Engineer: The starting design is a 72-residue minibinder against shikimate kinase from Ruminococcus.

Target: MHNITLIGMPGSGKTTFGKTLAAGLSYHFIDTDDVIIQTYHKPLMELIDEYGTEGFITLEGKVLQSIYTNQAVISTGGSAVYSDDAMQYLKSTGIVIYLHHQLDVLAQRVGNLVTRGVVCHSGCTTLEDLYEERCPLYEKYADLTVDFTGCSVEQCSEKLLKTVQAYLKEHPNC

Starting design: MSGFDRFLALFRDEEERAFNRRQYAYLLRQLSPAAVEAFYREAYRIVRQVRDPAERRRVGHDLLEGLYRAMR

How does it sit?

Analyst: All structures and outcomes here are computed, and none is measured in an assay. The binder's second and fourth helices gather around the target's Met45, Ile48 and Asp49. Binder Arg69 forms salt bridges with target Asp31 and Asp34, and the terminal Arg72 does so with Asp33 and Glu60. Binder Ser32, in a loop, meets target Gly123 and Thr126.

Engineer: For the first round, tell me if A35F compromises binding.

Analyst: It doesn't; predicted binding strengthens. Ala35, on the binder's third helix, only grazes target Val114, whereas phenylalanine lies against Cys120 and Gly123. The ring probably covers surface that a methyl group cannot reach. Binder Arg72 also gains a backbone hydrogen bond with target Gly78. This becomes the parent sequence.

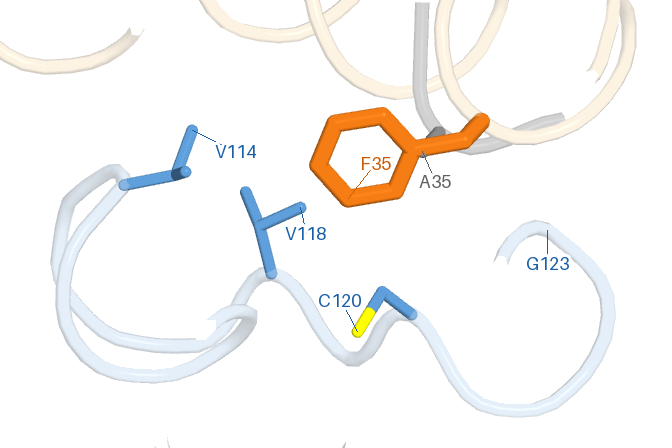
A35F, with the old side chain in gray, the new one in orange, and target Val114, Val118, Cys120 and Gly123 in blue. Here and below, any dashes link polar atoms that lie close in one sampled model; the text goes by what most predictions agree on, which may be fewer bonds.

Engineer: After A34E, does the binder attach better than before?

Analyst: Yes, it is predicted to attach better. Ala34 has no lasting contact, but glutamate rests against target His121 and hydrogen-bonds to Ser122. A long polar side chain seems to suit this loop, even though binder Phe35 loses its contact with Gly123. The mutation stays.

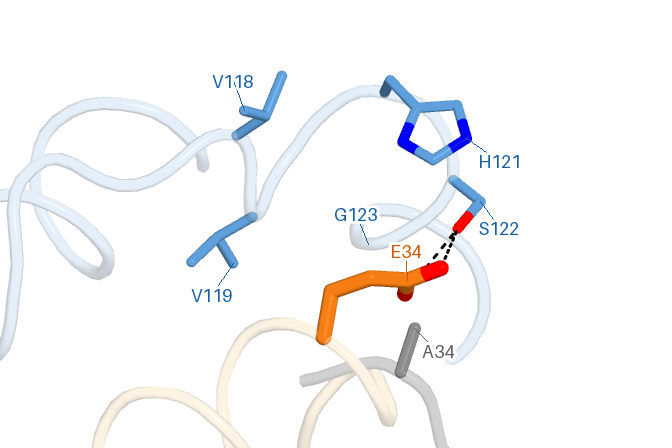
A34E beside target His121, Ser122 and Gly123.

Engineer: Would Q23E be a gain or a loss?

Analyst: A large predicted loss. Gln23, on the second helix, touches target Met45 and hydrogen-bonds to Asp49, while the variant has no reliable placement. Glutamate probably trades a hydrogen-bond donor for repulsion from Asp49. Gln23 remains.

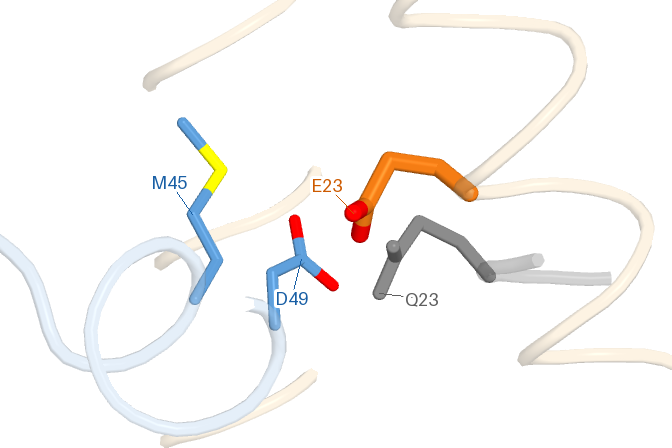
Q23E with target Met45 and Asp49.

Engineer: Would swapping the parent sequence for the L31T variant improve our hit?

Analyst: No, it is a major predicted setback. Leucine and threonine at this loop position both just brush target Thr126, so the contacts don't explain it. Leu31 is kept.

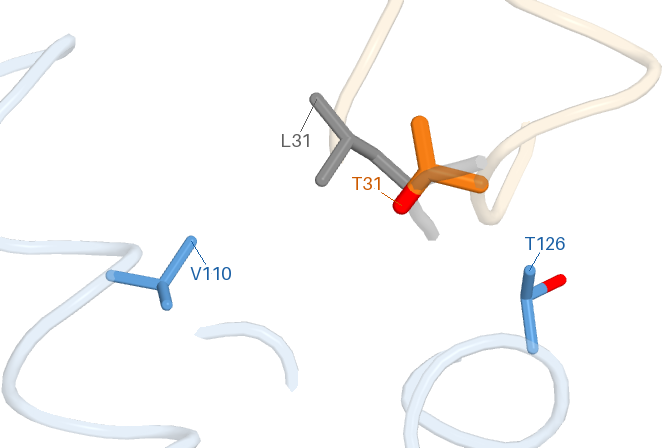
L31T near target Val110 and Thr126.

Engineer: Where does E34D/R69N stand relative to the parent sequence?

Analyst: Far behind in predicted binding. Asp34 on the binder touches target Thr126 in place of His121 and Ser122. Asn69 gives up arginine's salt bridges to target Asp31 and Asp34 and its packing against Ile37 and Leu44. The binder shifts, and its Gln23 trades the hydrogen bond to target Asp49 for one to the Met45 backbone. This round cannot apportion the loss between the mutations, and neither is kept.

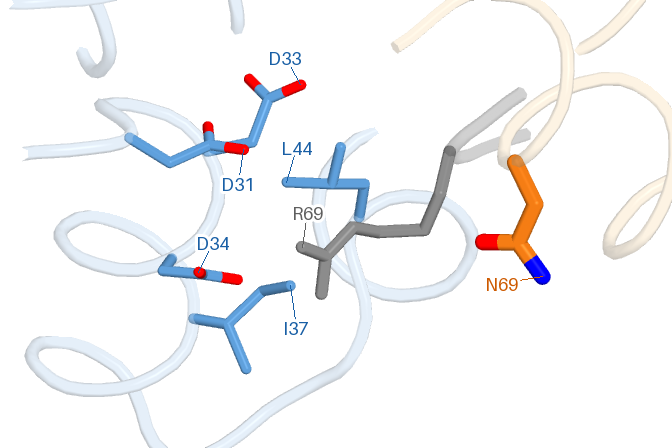
R69N with target Asp31, Asp34, Ile37 and Leu44.

Engineer: Tell me if R69K compromises binding.

Analyst: Yes, predicted binding is badly compromised. Lysine keeps the salt bridge to target Asp34 but loses Asp31, Ile37 and Leu44, and binder Arg72 also comes off Leu44. Charge alone appears insufficient: arginine's broad guanidinium group can span both aspartates. Arg69 stays.

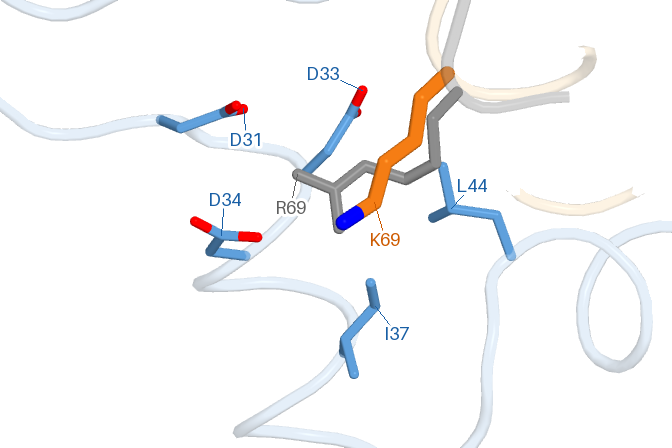
R69K with target Asp31, Asp34, Ile37 and Leu44.

Engineer: Does the binder attach better after Y26G/E65D?

Analyst: No, it is predicted to attach far less well, with no dependable pose. In the parent sequence, Tyr26 leans on target Ile48, while Glu65 lies against Pro43 and Leu44 and hydrogen-bonds to the backbone of Leu44 and Met45. Glycine removes the ring and can destabilize a helix, and aspartate has less reach. Either could be responsible, and both are dropped.

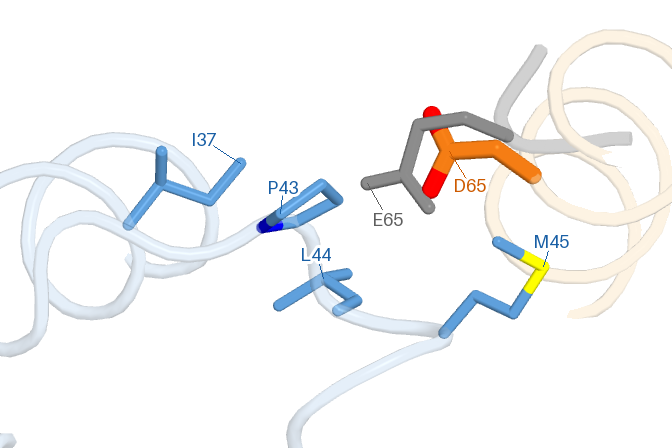
E65D with target Pro43, Leu44 and Met45.

Engineer: Would L64A be a gain or a loss?

Analyst: Neither; predicted binding is about the same. Alanine on the fourth helix still touches target Met45, as leucine does, so the extra bulk seems dispensable. The parent sequence keeps Leu64.

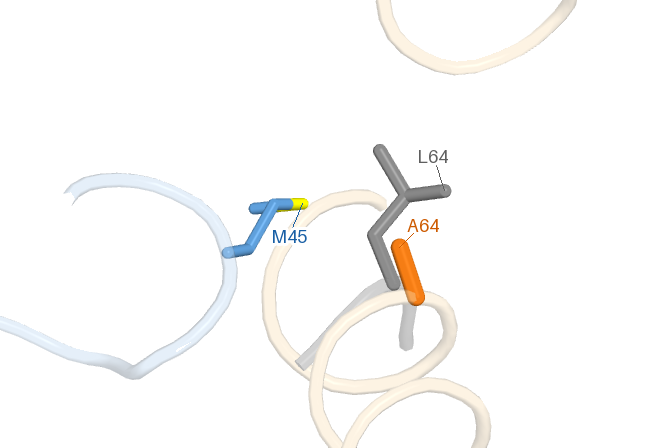
L64A against target Met45.

Engineer: Would moving to F19Y improve our hit?

Analyst: No, the prediction is a severe setback. Phe19, on the second helix, sits against target Met45 and Asp49, and with tyrosine no convincing pose emerges. The added hydroxyl may be too bulky or too polar for that spot. Phe19 remains.

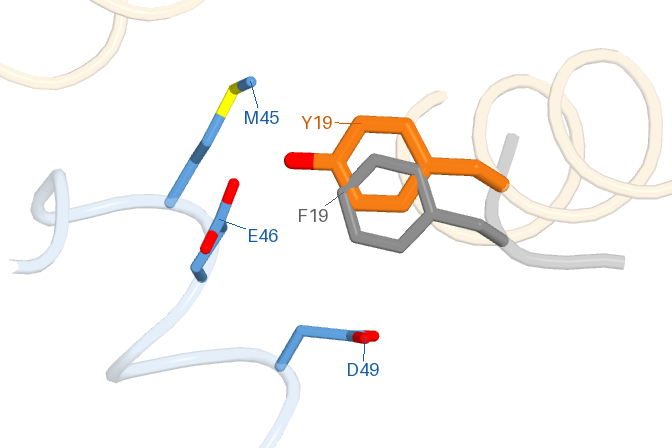
F19Y with target Met45, Glu46 and Asp49.

Engineer: Where does Q30M stand against the parent sequence?

Analyst: Behind it, by prediction. Gln30, late in the second helix, skims target Thr126 and Leu127; methionine skims Ser79, Leu130 and Arg134 in a shifted pose. Binder Gln23 loses its hydrogen bond to target Asp49, and Arg72 loses Lys14 and Leu44. New bonds from the binder's second helix to the target backbone apparently don't compensate, so Gln30 stays.

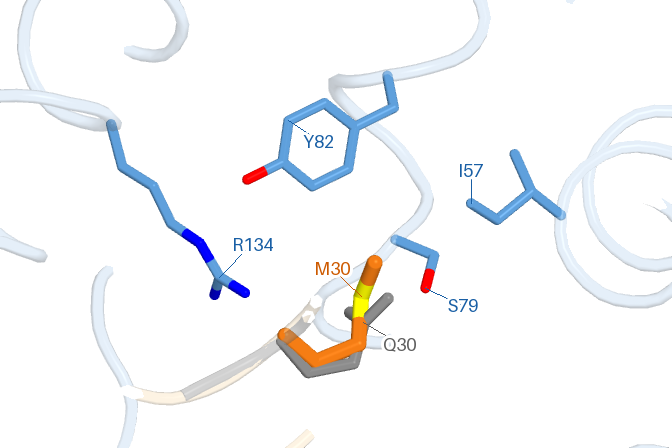
Q30M with target Ser79, Tyr82 and Arg134, the old binder laid onto the new pose.

Engineer: Tell me if F19V compromises binding.

Analyst: Yes, predicted binding weakens, though less than with tyrosine. Valine loses phenylalanine's contacts with target Met45 and Asp49. Binder Gln23 also lets go of Asp49, and Leu64 of Met45. Together, the two substitutions suggest a site that fits phenylalanine closely, and it is retained.

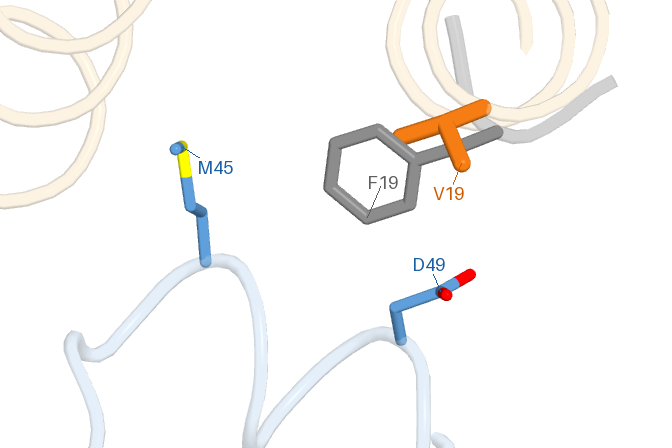
F19V with target Met45 and Asp49.

Engineer: After H61R, does the binder attach better?

Analyst: Yes, it is expected to attach better. Histidine on the fourth helix touches target Met45; arginine keeps that contact and adds a salt bridge to Glu46. Its length and positive charge probably let it serve both neighbors. Arg61 joins the parent sequence.

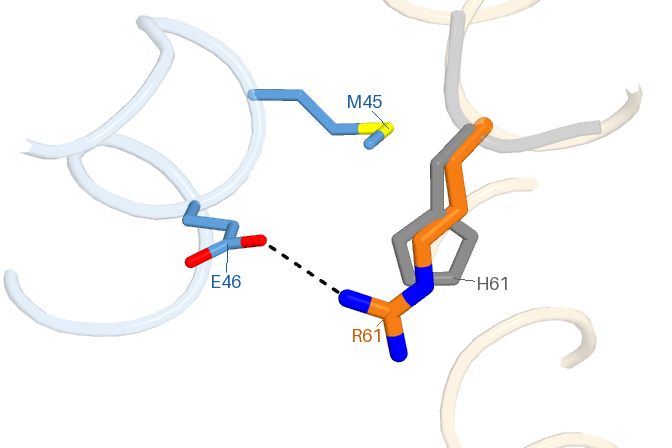
H61R with target Met45 and Glu46.

Engineer: Would E34L be a gain or a loss?

Analyst: A large computed loss. In the current parent sequence, Glu34 rests on target Cys120. Leucine finds no steady partner, although binder Ser32 gains contact with target Cys124. An exposed hydrophobic group may suit this edge poorly, but the contacts hardly explain so large a drop. Glu34 stays.

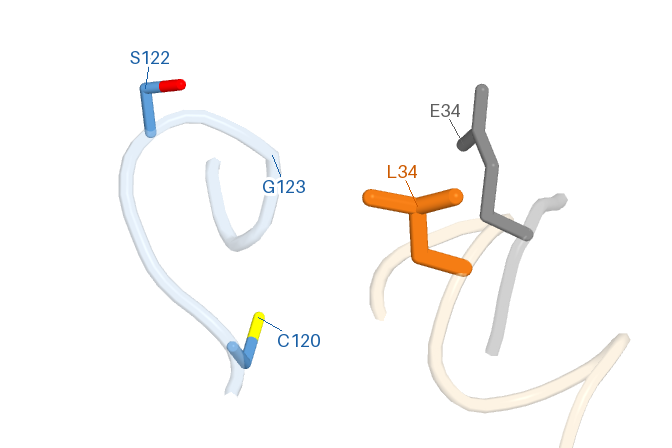
E34L near target Cys120, Ser122 and Gly123.

Engineer: Would swapping in A43V/M71L improve our hit?

Analyst: Yes, it is a predicted improvement. Binder position 43, on the third helix, makes no steady target contact with either side chain. Met71, on the fourth, grazes target Pro10, and leucine grazes Pro10 and Val110. Such light contacts explain little. Better packing within the binder is possible, but neither mutation can be credited alone. Both are carried forward.

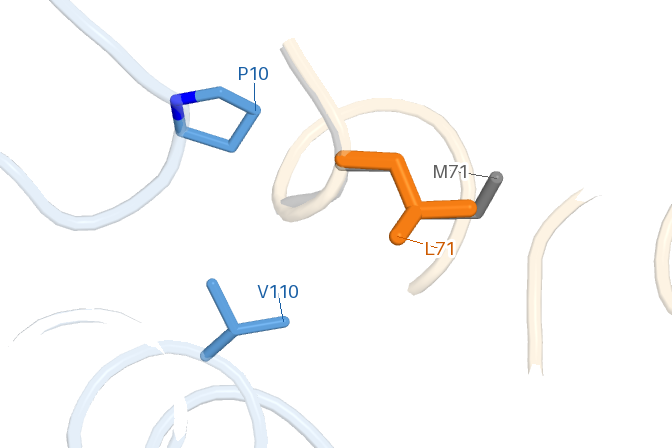
M71L near target Pro10 and Val110.

Engineer: Where does L31E stand relative to the parent sequence?

Analyst: Far behind in the prediction, without a reliable pose. Leu31 only brushes target Cys124, Thr125 and Thr126. Since threonine and glutamate both fare badly, leucine may be supporting the binder's own fold around this loop. It stays.

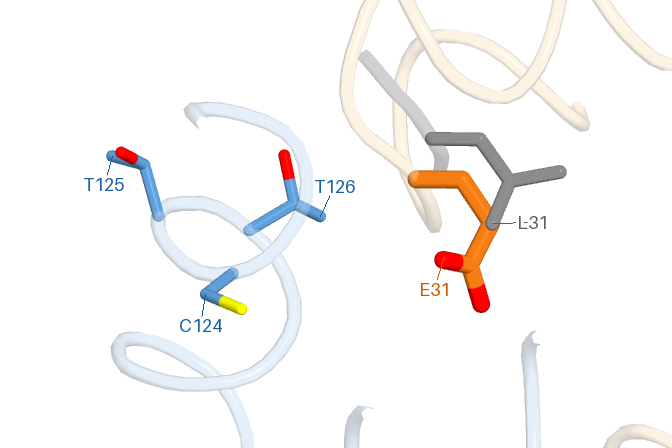
L31E near target Cys124, Thr125 and Thr126.

Engineer: Tell me if R69N alone compromises binding.

Analyst: Yes, predicted binding falls sharply, and no trustworthy pose remains. Short, neutral asparagine cannot replace arginine's salt bridges to target Asp31 and Asp34. This mutation could therefore account for the earlier E34D/R69N loss, leaving the effect of E34D unresolved. Arg69 is kept.

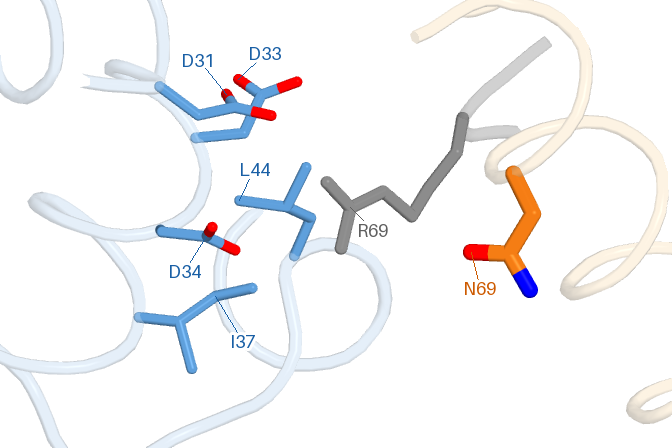
R69N with target Asp31, Asp33 and Asp34.

Engineer: Does the binder attach better after G66V/R72T?

Analyst: No, it is modelled as attaching much less well. Gly66 grazes target Val114, and valine grazes Leu113 instead. Thr72 still touches target Phe56 and makes backbone hydrogen bonds with Gly78 and Ser79, but loses arginine's salt bridges to Asp33 and Glu60 and its contacts with Lys14, Leu44 and Gly77. That looks the likelier cause, though no variant separates the mutations. Neither is kept.

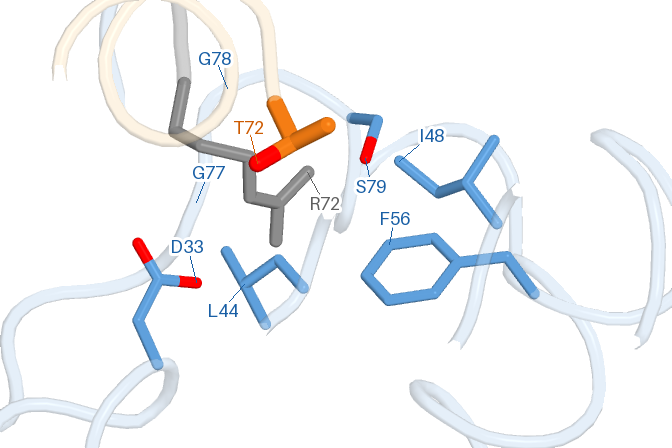
R72T with target Asp33, Phe56, Gly78 and Ser79.

Engineer: Would Y68K/L71W be a gain or a loss?

Analyst: A heavy predicted loss, with no credible placement. Tyr68 lies against target Met45 and Ile48, and Leu71 lightly touches Pro10 and Val110. Lysine brings charge to a hydrophobic patch, and tryptophan may crowd its surroundings; either could contribute. The parent sequence is unchanged.

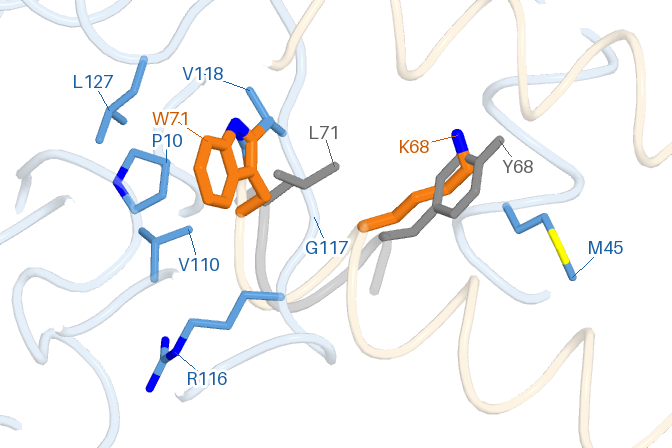
Y68K/L71W with target Pro10, Met45 and Val110.

Engineer: Which design is best overall?

Analyst: The one carrying A34E/A35F/A43V/H61R/M71L, predicted to bind far better than the start, with a confidently modelled interface.

Final design: MSGFDRFLALFRDEEERAFNRRQYAYLLRQLSPEFVEAFYREVYRIVRQVRDPAERRRVGRDLLEGLYRALR

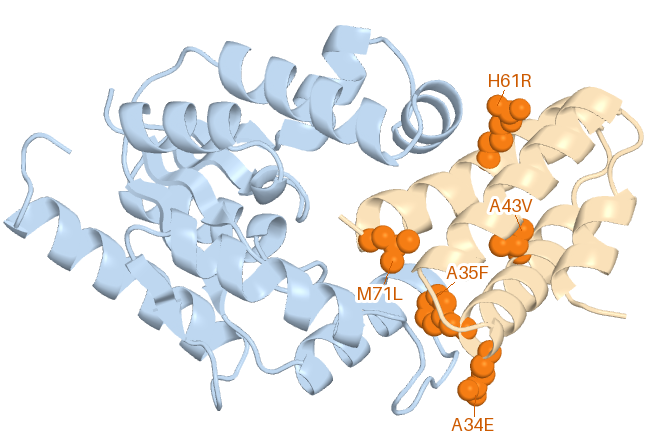
The whole final complex, with the target in pale blue, the binder in pale orange, and side chains that differ from the start as orange spheres.

Engineer: What does this target want from a binder?

Analyst: The predictions favor long, positive side chains facing its acidic residues: binder Arg69 for target Asp31 and Asp34, Arg61 for Glu46, and Arg22 for Asp49. Arg72 pairs with Asp33 and Glu60, though it changes only alongside another mutation.

Around target Met45, Ile48 and Asp49, they favor phenylalanine at binder position 19 and a neutral hydrogen-bond donor, glutamine, at 23. Binder Tyr26, Glu65 and Tyr68 complete that patch, with their individual importance unresolved, while position 64 tolerates alanine. Near target Cys120, the preference is for an aromatic ring at binder position 35 and glutamate at 34. Val43 and Leu71 in the binder are favored as a pair.

The predictions argue against lysine or asparagine at binder position 69, negative charge at 23, tyrosine or valine at 19, methionine at 30 and leucine at 34. They also argue against polar replacements for binder Leu31, despite how little it touches the target.